# Design review: a nanobody against a Cucumis cystatin

A phenylalanine near the end of a beta strand presents its ring at the centre of this site, amid a mix of nonpolar and charged side chains. The target is a cystatin domain-containing protein from Cucumis, and the binder is a nanobody of 123 residues. All structures and binding effects here are computed rather than measured.

Target sequence: MSSHVTLGAYGPCENSDGEHAKEVAQWAVTEYNIKHRHERPYLYLLSVLKCESQVVAGTNWRLGLKCKDENNIEVNCEAVVWEKRWENFRELTSFIVFYPSSG

Starting nanobody: EVQLVESGGGLVQPGGSLTLSCAASGFTISDHPMAWYRQAPGKKRELVAGIASSGFTTYMDSVKGRFTISRDNAKNSVYLQMNSLRAEDTAVYYCATKIKRGIVVLRDEFDLWGQGTLVTVSS

Predicted structure:
């Protein structure tokens, strides 16, 4: 049929990935902060709430995070990171912050 | 054309239940965050519940245990099940998402909103 690689579904991260997933999560929060340091509150990673991965050319990590901002407001976030470990490559492809109120 | 359409609002007695629905068209919700916000008269719009594309959910404190957000990617819809309704839950409820892809999404920069559905909790 198709010769193109079909993206797999996201599934739970493997147990052996636990420490690496935490490193990717911290990298994602750091990358978010670097790109927005003058426009948005700084975030601190508190914990990884959920870890999913998807096989692609490399790995897409989909991480549910608990963070707090510099005003001590706890927020939930979702980060998606594309990683090719053999190339030492990472790209933050999505970062979403859920604040408790809007406006 | 992309849009979100809410339905299911209405008048309900305290302690009652309602299910709100949000149908998306013109795009597939499977890789988008979805959220419910509400706005009561004279109040700022506030996040009620959010659901990430991964299924991760978040809720404002006052609705935890009473409200449940869910998504049905096959029906391209998001739902808010509201139980044990209180007068303070009276508001216009809005469904929202982020259509523009980006490395960073501010919560106040959700860029697609429905027109809202009114929920009135009154005896």
């Amino acid at each position: 049929m198709s010769s193109h690689v079909t993206l797999g579904a996201y599934g739970p991260c493997e147990n052996s990935d636990g420490e690496h997933a935490k490193e990717v999560a911290q990298w994602a929060v750091t990358e978010y902060n670097i790109k927005h340091r003058h426009e948005r509150p700084y975030l601190y990673l508190l914990s990884v709430l959920k870890c999913e991965s998807q096989v692609v050319a490399g790995t897409n990590w989909r991480l549910g995070l608990k963070c707090k901002d510099e005003n001590n407001i706890e927020v939930n976030c979702e980060a998606v990171v594309w990683e090719k470990r053999w190339e030492n490559f990472r790209e933050l492809t999505s970062f979403i912050v859920f604040y408790p109120s809007s406006g | 054309e992309v849009q979100l359409v809410e339905s299911g609002g209405g008048l309900v007695q305290p302690g009652g239940s309602l299910t709100l629905s949000c149908a998306a068209s013109g795009f597939t919700i499977s890789d988008h965050p979805m959220a419910w916000y509400r706005q009561a008269p004279g109040k700022k719009r506030e996040l009620v519940a959010g659901i990430a594309s991964s299924g991760f959910t978040t809720y404002m404190d006052s609705v935890k245990g009473r409200f449940t957000i869910s998504r049905d990617n096959a029906k391209n819809s998001v739902y808010l099940q509201m139980n044990s309704l209180r007068a303070e839950d009276t508001a216009v409820y809005y469904c929202a998402t982020k259509i523009k892809r980006g490395i960073v999404v501010l919560r106040d920069e959700f860029d697609l909103w429905g027109q809202g559905t009114l929920v009135t909790v009154s005896s």

Numbering runs sequentially along each chain, without an antibody scheme. In the starting model, the binder's CDR2 loop lies on the target's sheet around Asn76 and Glu78, CDR3 pairs with the backbone of target Phe95, and CDR1, CDR2 and the framework all reach target Phe98. Each variant is made from and compared with the parent, the best design so far.

## CDR3 along the strand edge

The first variant changes isoleucine 103 to glycine. The isoleucine rests against the target's Lys35 and Leu92, and its backbone hydrogen-bonds to that of Phe95. Think of this substitution as neutral for predicted binding, leaving the parent in place. Glycine holds no steady contact, while binder Phe56 picks up target Gly64. The isoleucine's contacts appear dispensable in this pose.

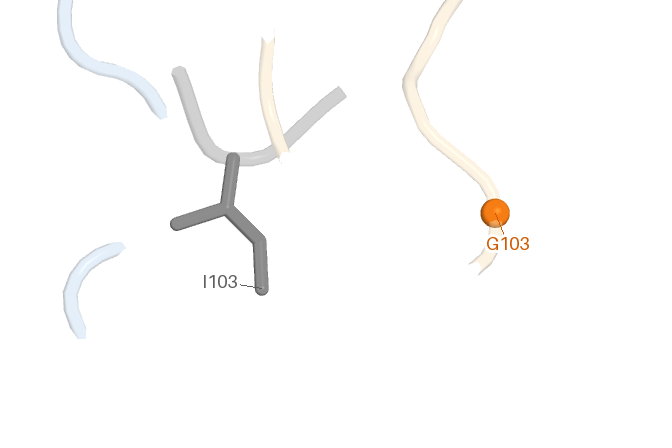
Isoleucine 103 to glycine, with the parent overlaid on the new pose, old residues gray and new ones orange; target residues, blue in these close-ups, are here too distant to draw. Here and below, any dashes link polar atoms that lie close in one sampled model; a bond that most other predictions lack is treated as absent in the text.

The next changes arginine 107 to phenylalanine. The arginine lies against target Tyr99 and Ser101 and hydrogen-bonds to the Tyr99 backbone. If this substitution is built in, the target is expected to find the binder an essentially unchanged partner, and the parent stays. The ring only grazes those residues. Gains elsewhere, including a salt bridge from binder Asp31 to target Arg62, may offset the loss.

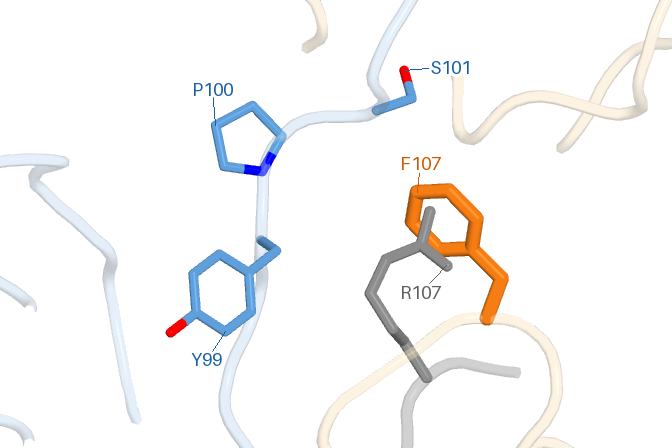
Arginine 107 to phenylalanine, with the parent overlaid on the new pose, beside target Tyr99, Pro100 and Ser101.

## The sheet face and the neighbouring helix

Two CDR2 substitutions come together: alanine 52 to leucine and serine 54 to threonine. The alanine touches target Glu78, while the serine touches Arg62 and hydrogen-bonds to Lys50 and Glu78. For this pair, predicted binding is higher, and the variant becomes the parent.

Leu52 spans the target's Cys77, Glu78, Ile96 and Phe98, and Thr54 keeps the hydrogen bonds. The pose shifts: binder Asp31 pairs with target Arg62, and binder Val104 leaves the target's helix. Leucine plausibly fills nonpolar space that alanine cannot reach, but this variant does not separate the two substitutions.

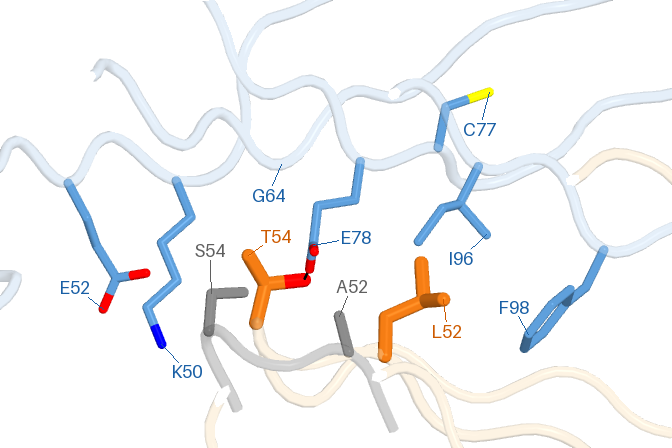
Alanine 52 to leucine and serine 54 to threonine, with target residues including Lys50, Glu78, Ile96 and Phe98.

Glycine 50 to glutamate alters a CDR2 residue that only brushes target Phe98. With it in place, the binder is predicted to bind far worse, and glycine stays. The model finds no reliable pose, so there are no new contacts to interpret. A likely explanation is that a charged side chain fits poorly in the narrow space beside the aromatic ring.

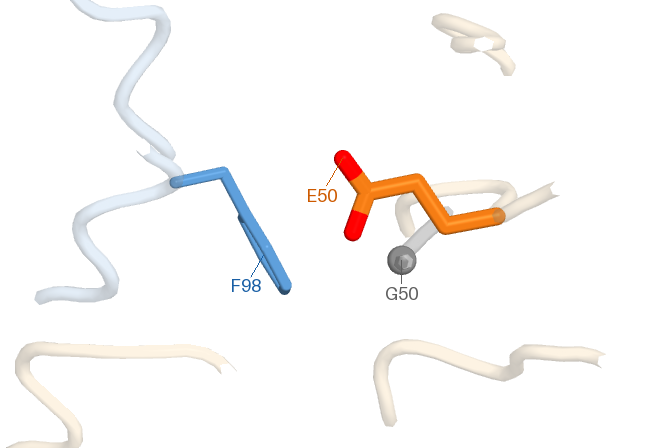
Glycine 50 to glutamate, with target Phe98.

Back in CDR3, isoleucine 103 to tyrosine replaces a side chain that now sits against target Tyr32, His36 and Phe95. For modelled binding, the substitution is neutral and is not kept. Tyrosine contacts target Lys35 and Leu92, hydrogen-bonding to the former and to the backbone of the latter. It seems to trade one set of contacts for another of similar worth.

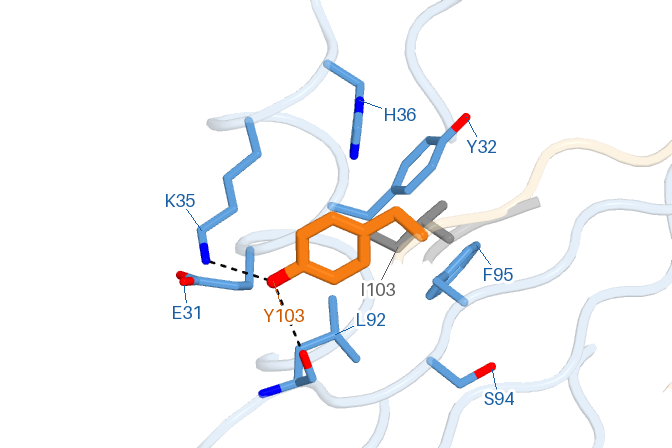
Isoleucine 103 to tyrosine, with target residues including Tyr32, Lys35, His36, Leu92 and Phe95.

Threonine 54 to valine swaps a hydroxyl for a methyl group. The threonine touches target Lys50 and Glu78, with backbone hydrogen bonds to both and a side-chain bond to Glu78. Think of this as a predicted upgrade to binding, carried into the new parent.

Valine gives up the side-chain bond, keeps the backbone ones and adds packing against target Arg62 and Gly64. Binder Phe56 also gains target Lys50 and Leu65. Although this patch is charged, the aliphatic stems of its side chains probably make a good seat for a small nonpolar residue.

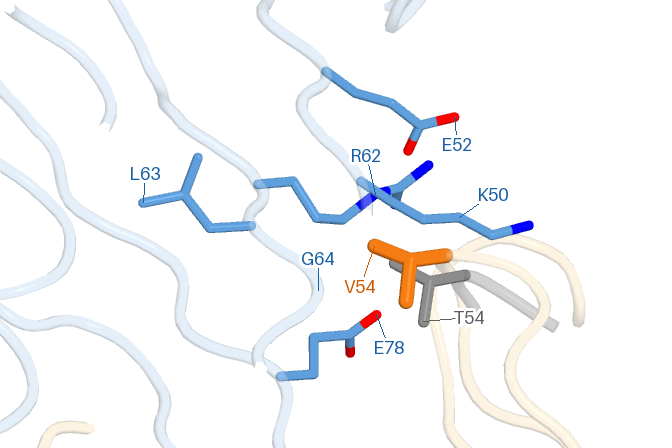
Threonine 54 to valine, with target residues including Lys50, Arg62, Gly64 and Glu78.

## The last strand and the tail

Tyrosine 59 to tryptophan enlarges a CDR2 residue in marginal contact with target Pro100. With this substitution, the target is predicted to find the binder neither a tighter nor a looser partner, so the parent stands. Tryptophan merely skims target Ser101, suggesting that the position is too peripheral for a larger ring to help.

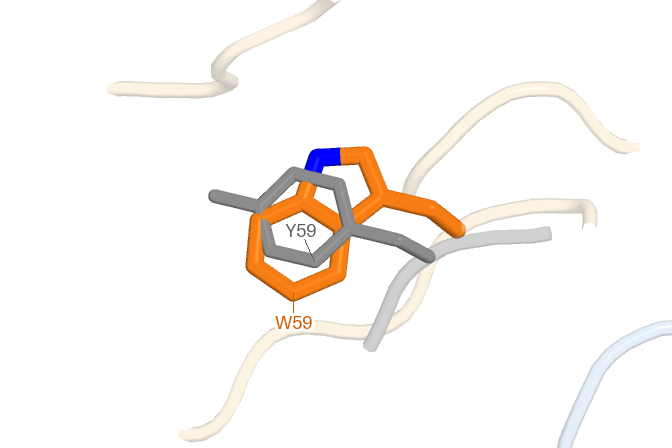
Tyrosine 59 to tryptophan, with no target residue near enough to draw.

In CDR3, valine 104 to glutamine replaces a residue that scarcely reaches target His36. For this variant, computed binding is steady, and valine stays. Glutamine lies against target Ile96, and both it and binder Gly102 form backbone hydrogen bonds with target Phe95. Binder Phe110 loses target Phe98, which may cancel the gain.

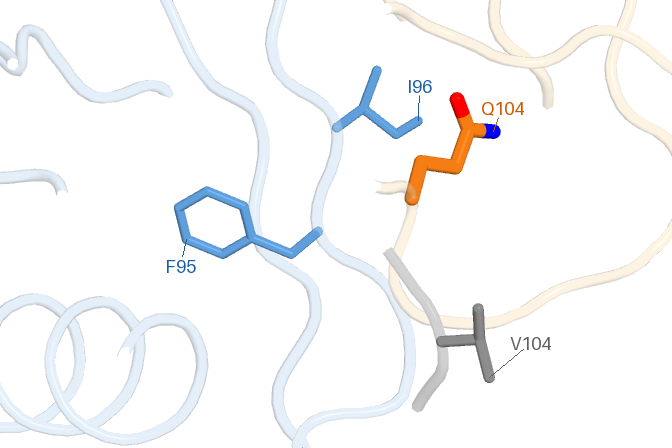
Valine 104 to glutamine, with the parent overlaid on the new pose, beside target Phe95 and Ile96.

Tyrosine 59 to phenylalanine removes the hydroxyl from the ring that grazes target Pro100. On the model's evidence, the binder plausibly binds about the same, and the parent is retained. Phenylalanine makes no lasting target contact, which again points to a peripheral position.

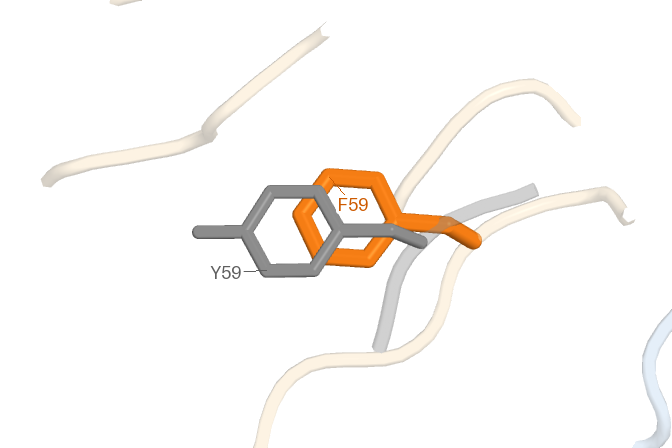
Tyrosine 59 to phenylalanine, with no target residue within drawing range.

In CDR1, proline 33 to methionine puts a flexible chain where the proline ring meets target Ile96. For predicted binding, this is neutral, and proline stays. Methionine touches the same residue, so its extra length apparently adds little.

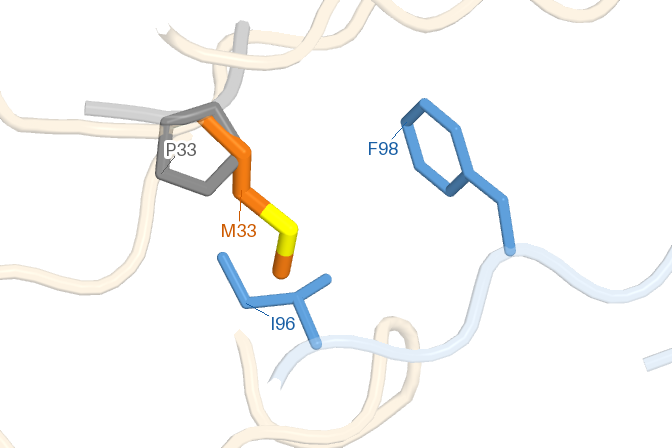
Proline 33 to methionine, with target Ile96 and Phe98.

Proline 33 to tyrosine brings an aromatic ring to that same contact with target Ile96. Think of it as a downgrade to modelled binding, and it is not carried forward. Tyrosine rests on target Phe98 instead, and other contacts disappear, including the salt bridge from binder Glu109 to target Arg40. A bulky, rigid ring may disturb the binder's seating where methionine can bend aside.

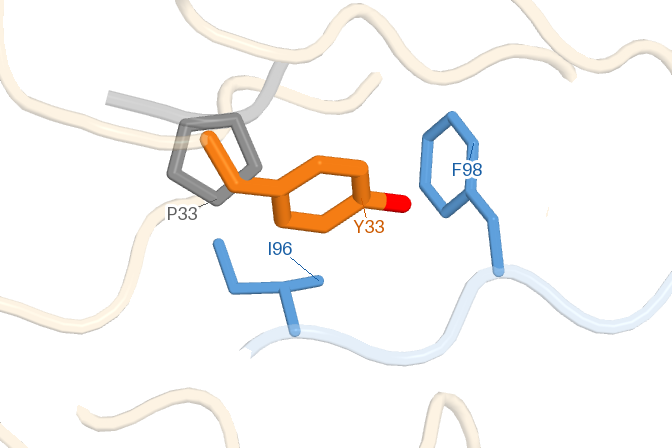
Proline 33 to tyrosine, with target Ile96 and Phe98.

## CDR2 across the sheet

Phenylalanine 56 to leucine changes a residue lying over target Leu49, Lys50, Gly64, Leu65 and Asn76. If leucine is built in, the target is expected to find the binder a tighter partner, and this variant becomes the parent.

Leucine keeps all those contacts except Leu65. Binder Leu47 gains target Pro100 and Ser101, and binder Leu52 gains target Asn76, although binder Thr58 and Ile103 lose some packing. The smaller side chain may let the surrounding surface settle more closely onto the target.

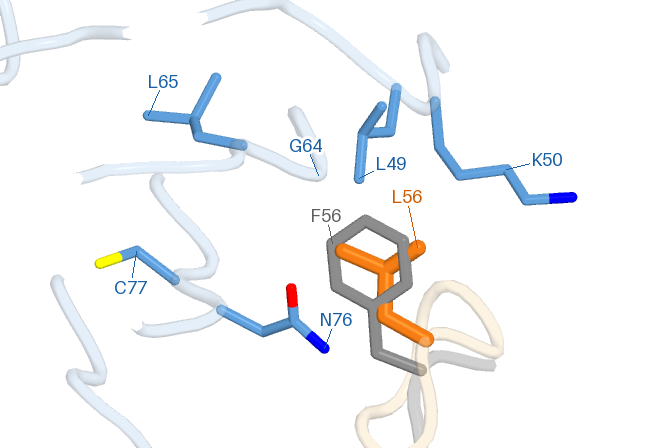
Phenylalanine 56 to leucine, with target residues including Leu49, Lys50, Gly64 and Asn76.

Leucine 52 to glycine removes the side chain that touches target Asn76, Cys77, Glu78 and Phe98. For this substitution, predicted binding is far lower, and leucine stays. Glycine hardly reaches Glu78 or Phe98, and binder Leu47 comes away from target Phe98, Pro100 and Ser101. Leu52 therefore looks like an anchor that also supports the neighbouring framework contact.

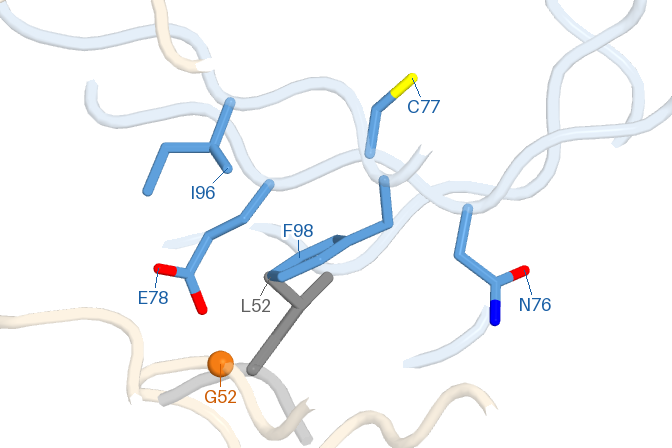
Leucine 52 to glycine, with target Asn76, Cys77, Glu78, Ile96 and Phe98.

## The central ring and the backbone contacts

One variant combines glycine 50 to alanine with valine 105 to leucine. The glycine just brushes target Phe98, and the valine sits against target Arg40, Val97 and Tyr99. With both in place, the model suggests that the binder binds worse, so neither is kept. Ala50 meets target Phe98, Leu105 moves to target Ile96, and binder Leu47 loses the target's tail. Crowding at position 50 or a displaced CDR3 could each be responsible.

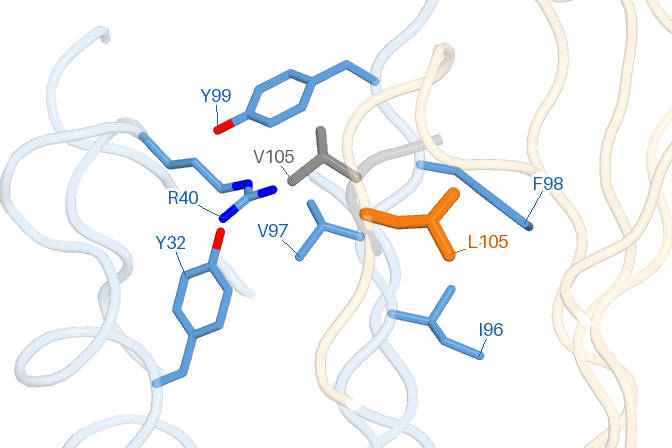
Valine 105 to leucine, with target residues including Arg40, Ile96, Val97 and Tyr99.

Another pairs glycine 50 to leucine with glycine 102 to leucine. Gly50 lies at the edge of target Phe98, while Gly102 makes backbone hydrogen bonds to target Ser94 and Phe95. For computed binding, the pair is detrimental, and both glycines stay. Leu50 contacts target Phe98 as binder Leu52 loses it, and Leu102 lacks the hydrogen bonds. Competition for the ring and disrupted strand pairing are both plausible, and their shares cannot be separated.

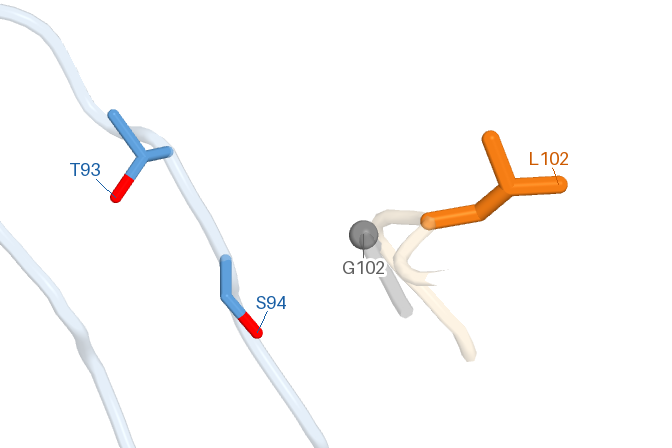
Glycine 102 to leucine, with target Thr93 and Ser94.

Threonine 57 to serine trims a methyl group from a CDR2 residue whose backbone hydrogen-bonds to target Asn76. Think of it as neutral in the prediction, with no change of parent. Serine keeps that bond, probably because a backbone contact asks little of the side chain here.

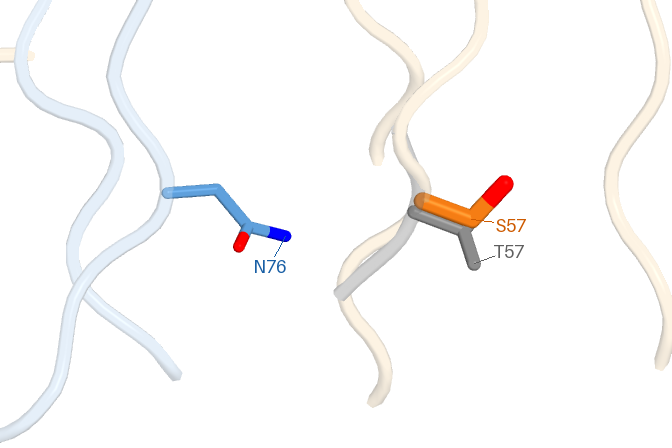
Threonine 57 to serine, with target Asn76.

Glycine 102 to tyrosine, made alone, adds a ring to the residue bonded to target Ser94 and Phe95. With this substitution, the target is predicted to find the binder a looser partner, and the parent stays. Tyrosine lies against target Leu92 and Thr93, but the backbone bonds are gone, as they are with leucine. A bulky residue here seems to keep CDR3 from pairing closely with the strand.

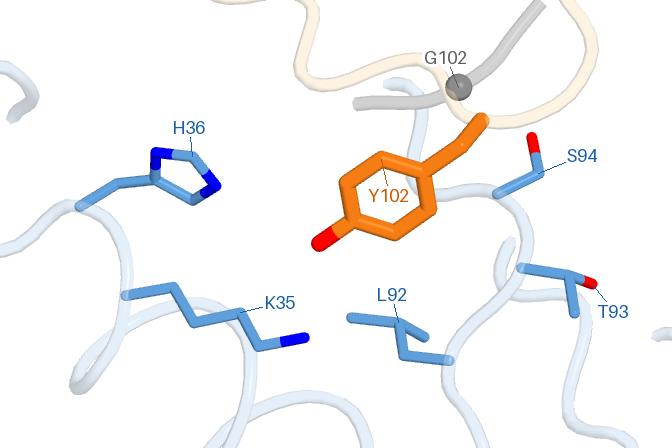
Glycine 102 to tyrosine, with target Lys35, His36, Leu92, Thr93 and Ser94.

## The interface as a whole

The best design carries alanine 52 to leucine, serine 54 to valine (by way of threonine) and phenylalanine 56 to leucine. It is predicted to bind far better than the start, and its interface is modelled with confidence.

Final nanobody: EVQLVESGGGLVQPGGSLTLSCAASGFTISDHPMAWYRQAPGKKRELVAGILSVGLTTYMDSVKGRFTISRDNAKNSVYLQMNSLRAEDTAVYYCATKIKRGIVVLRDEFDLWGQGTLVTVSS

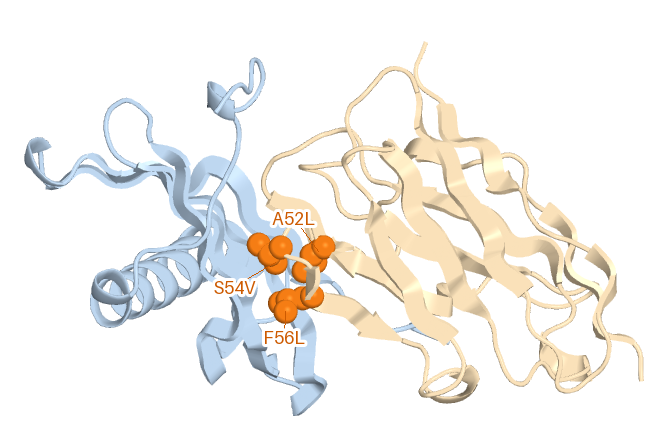
The whole final complex, with the target pale blue, the binder pale orange and side chains that differ from the start as orange spheres.

The predictions favor aliphatic CDR2 side chains sized to the target's sheet. That means leucine at binder position 52 to span target Glu78 and Phe98, valine at 54 among target Lys50, Arg62 and Glu78, and leucine rather than phenylalanine at 56, beside target Leu49. In CDR3 they favor glycine at 102, which joins binder Val104 and Leu106 in backbone pairing with target Phe95, Val97 and Tyr99. Binder Leu47 covers target Phe98 and Pro100, and salt bridges from binder Asp31 and Glu109 reach target Arg62 and Arg40, though these binder residues are not tested directly.

Binder positions 57, 59, 103, 104 and 107 accept the substitutions tried without a predicted gain. The models argue against removing the side chain at 52, adding bulk at 102 or placing tyrosine at 33. Glycine is the safest choice at 50, where glutamate is strongly disfavored and alanine and leucine appear only in paired substitutions that are predicted to bind less well.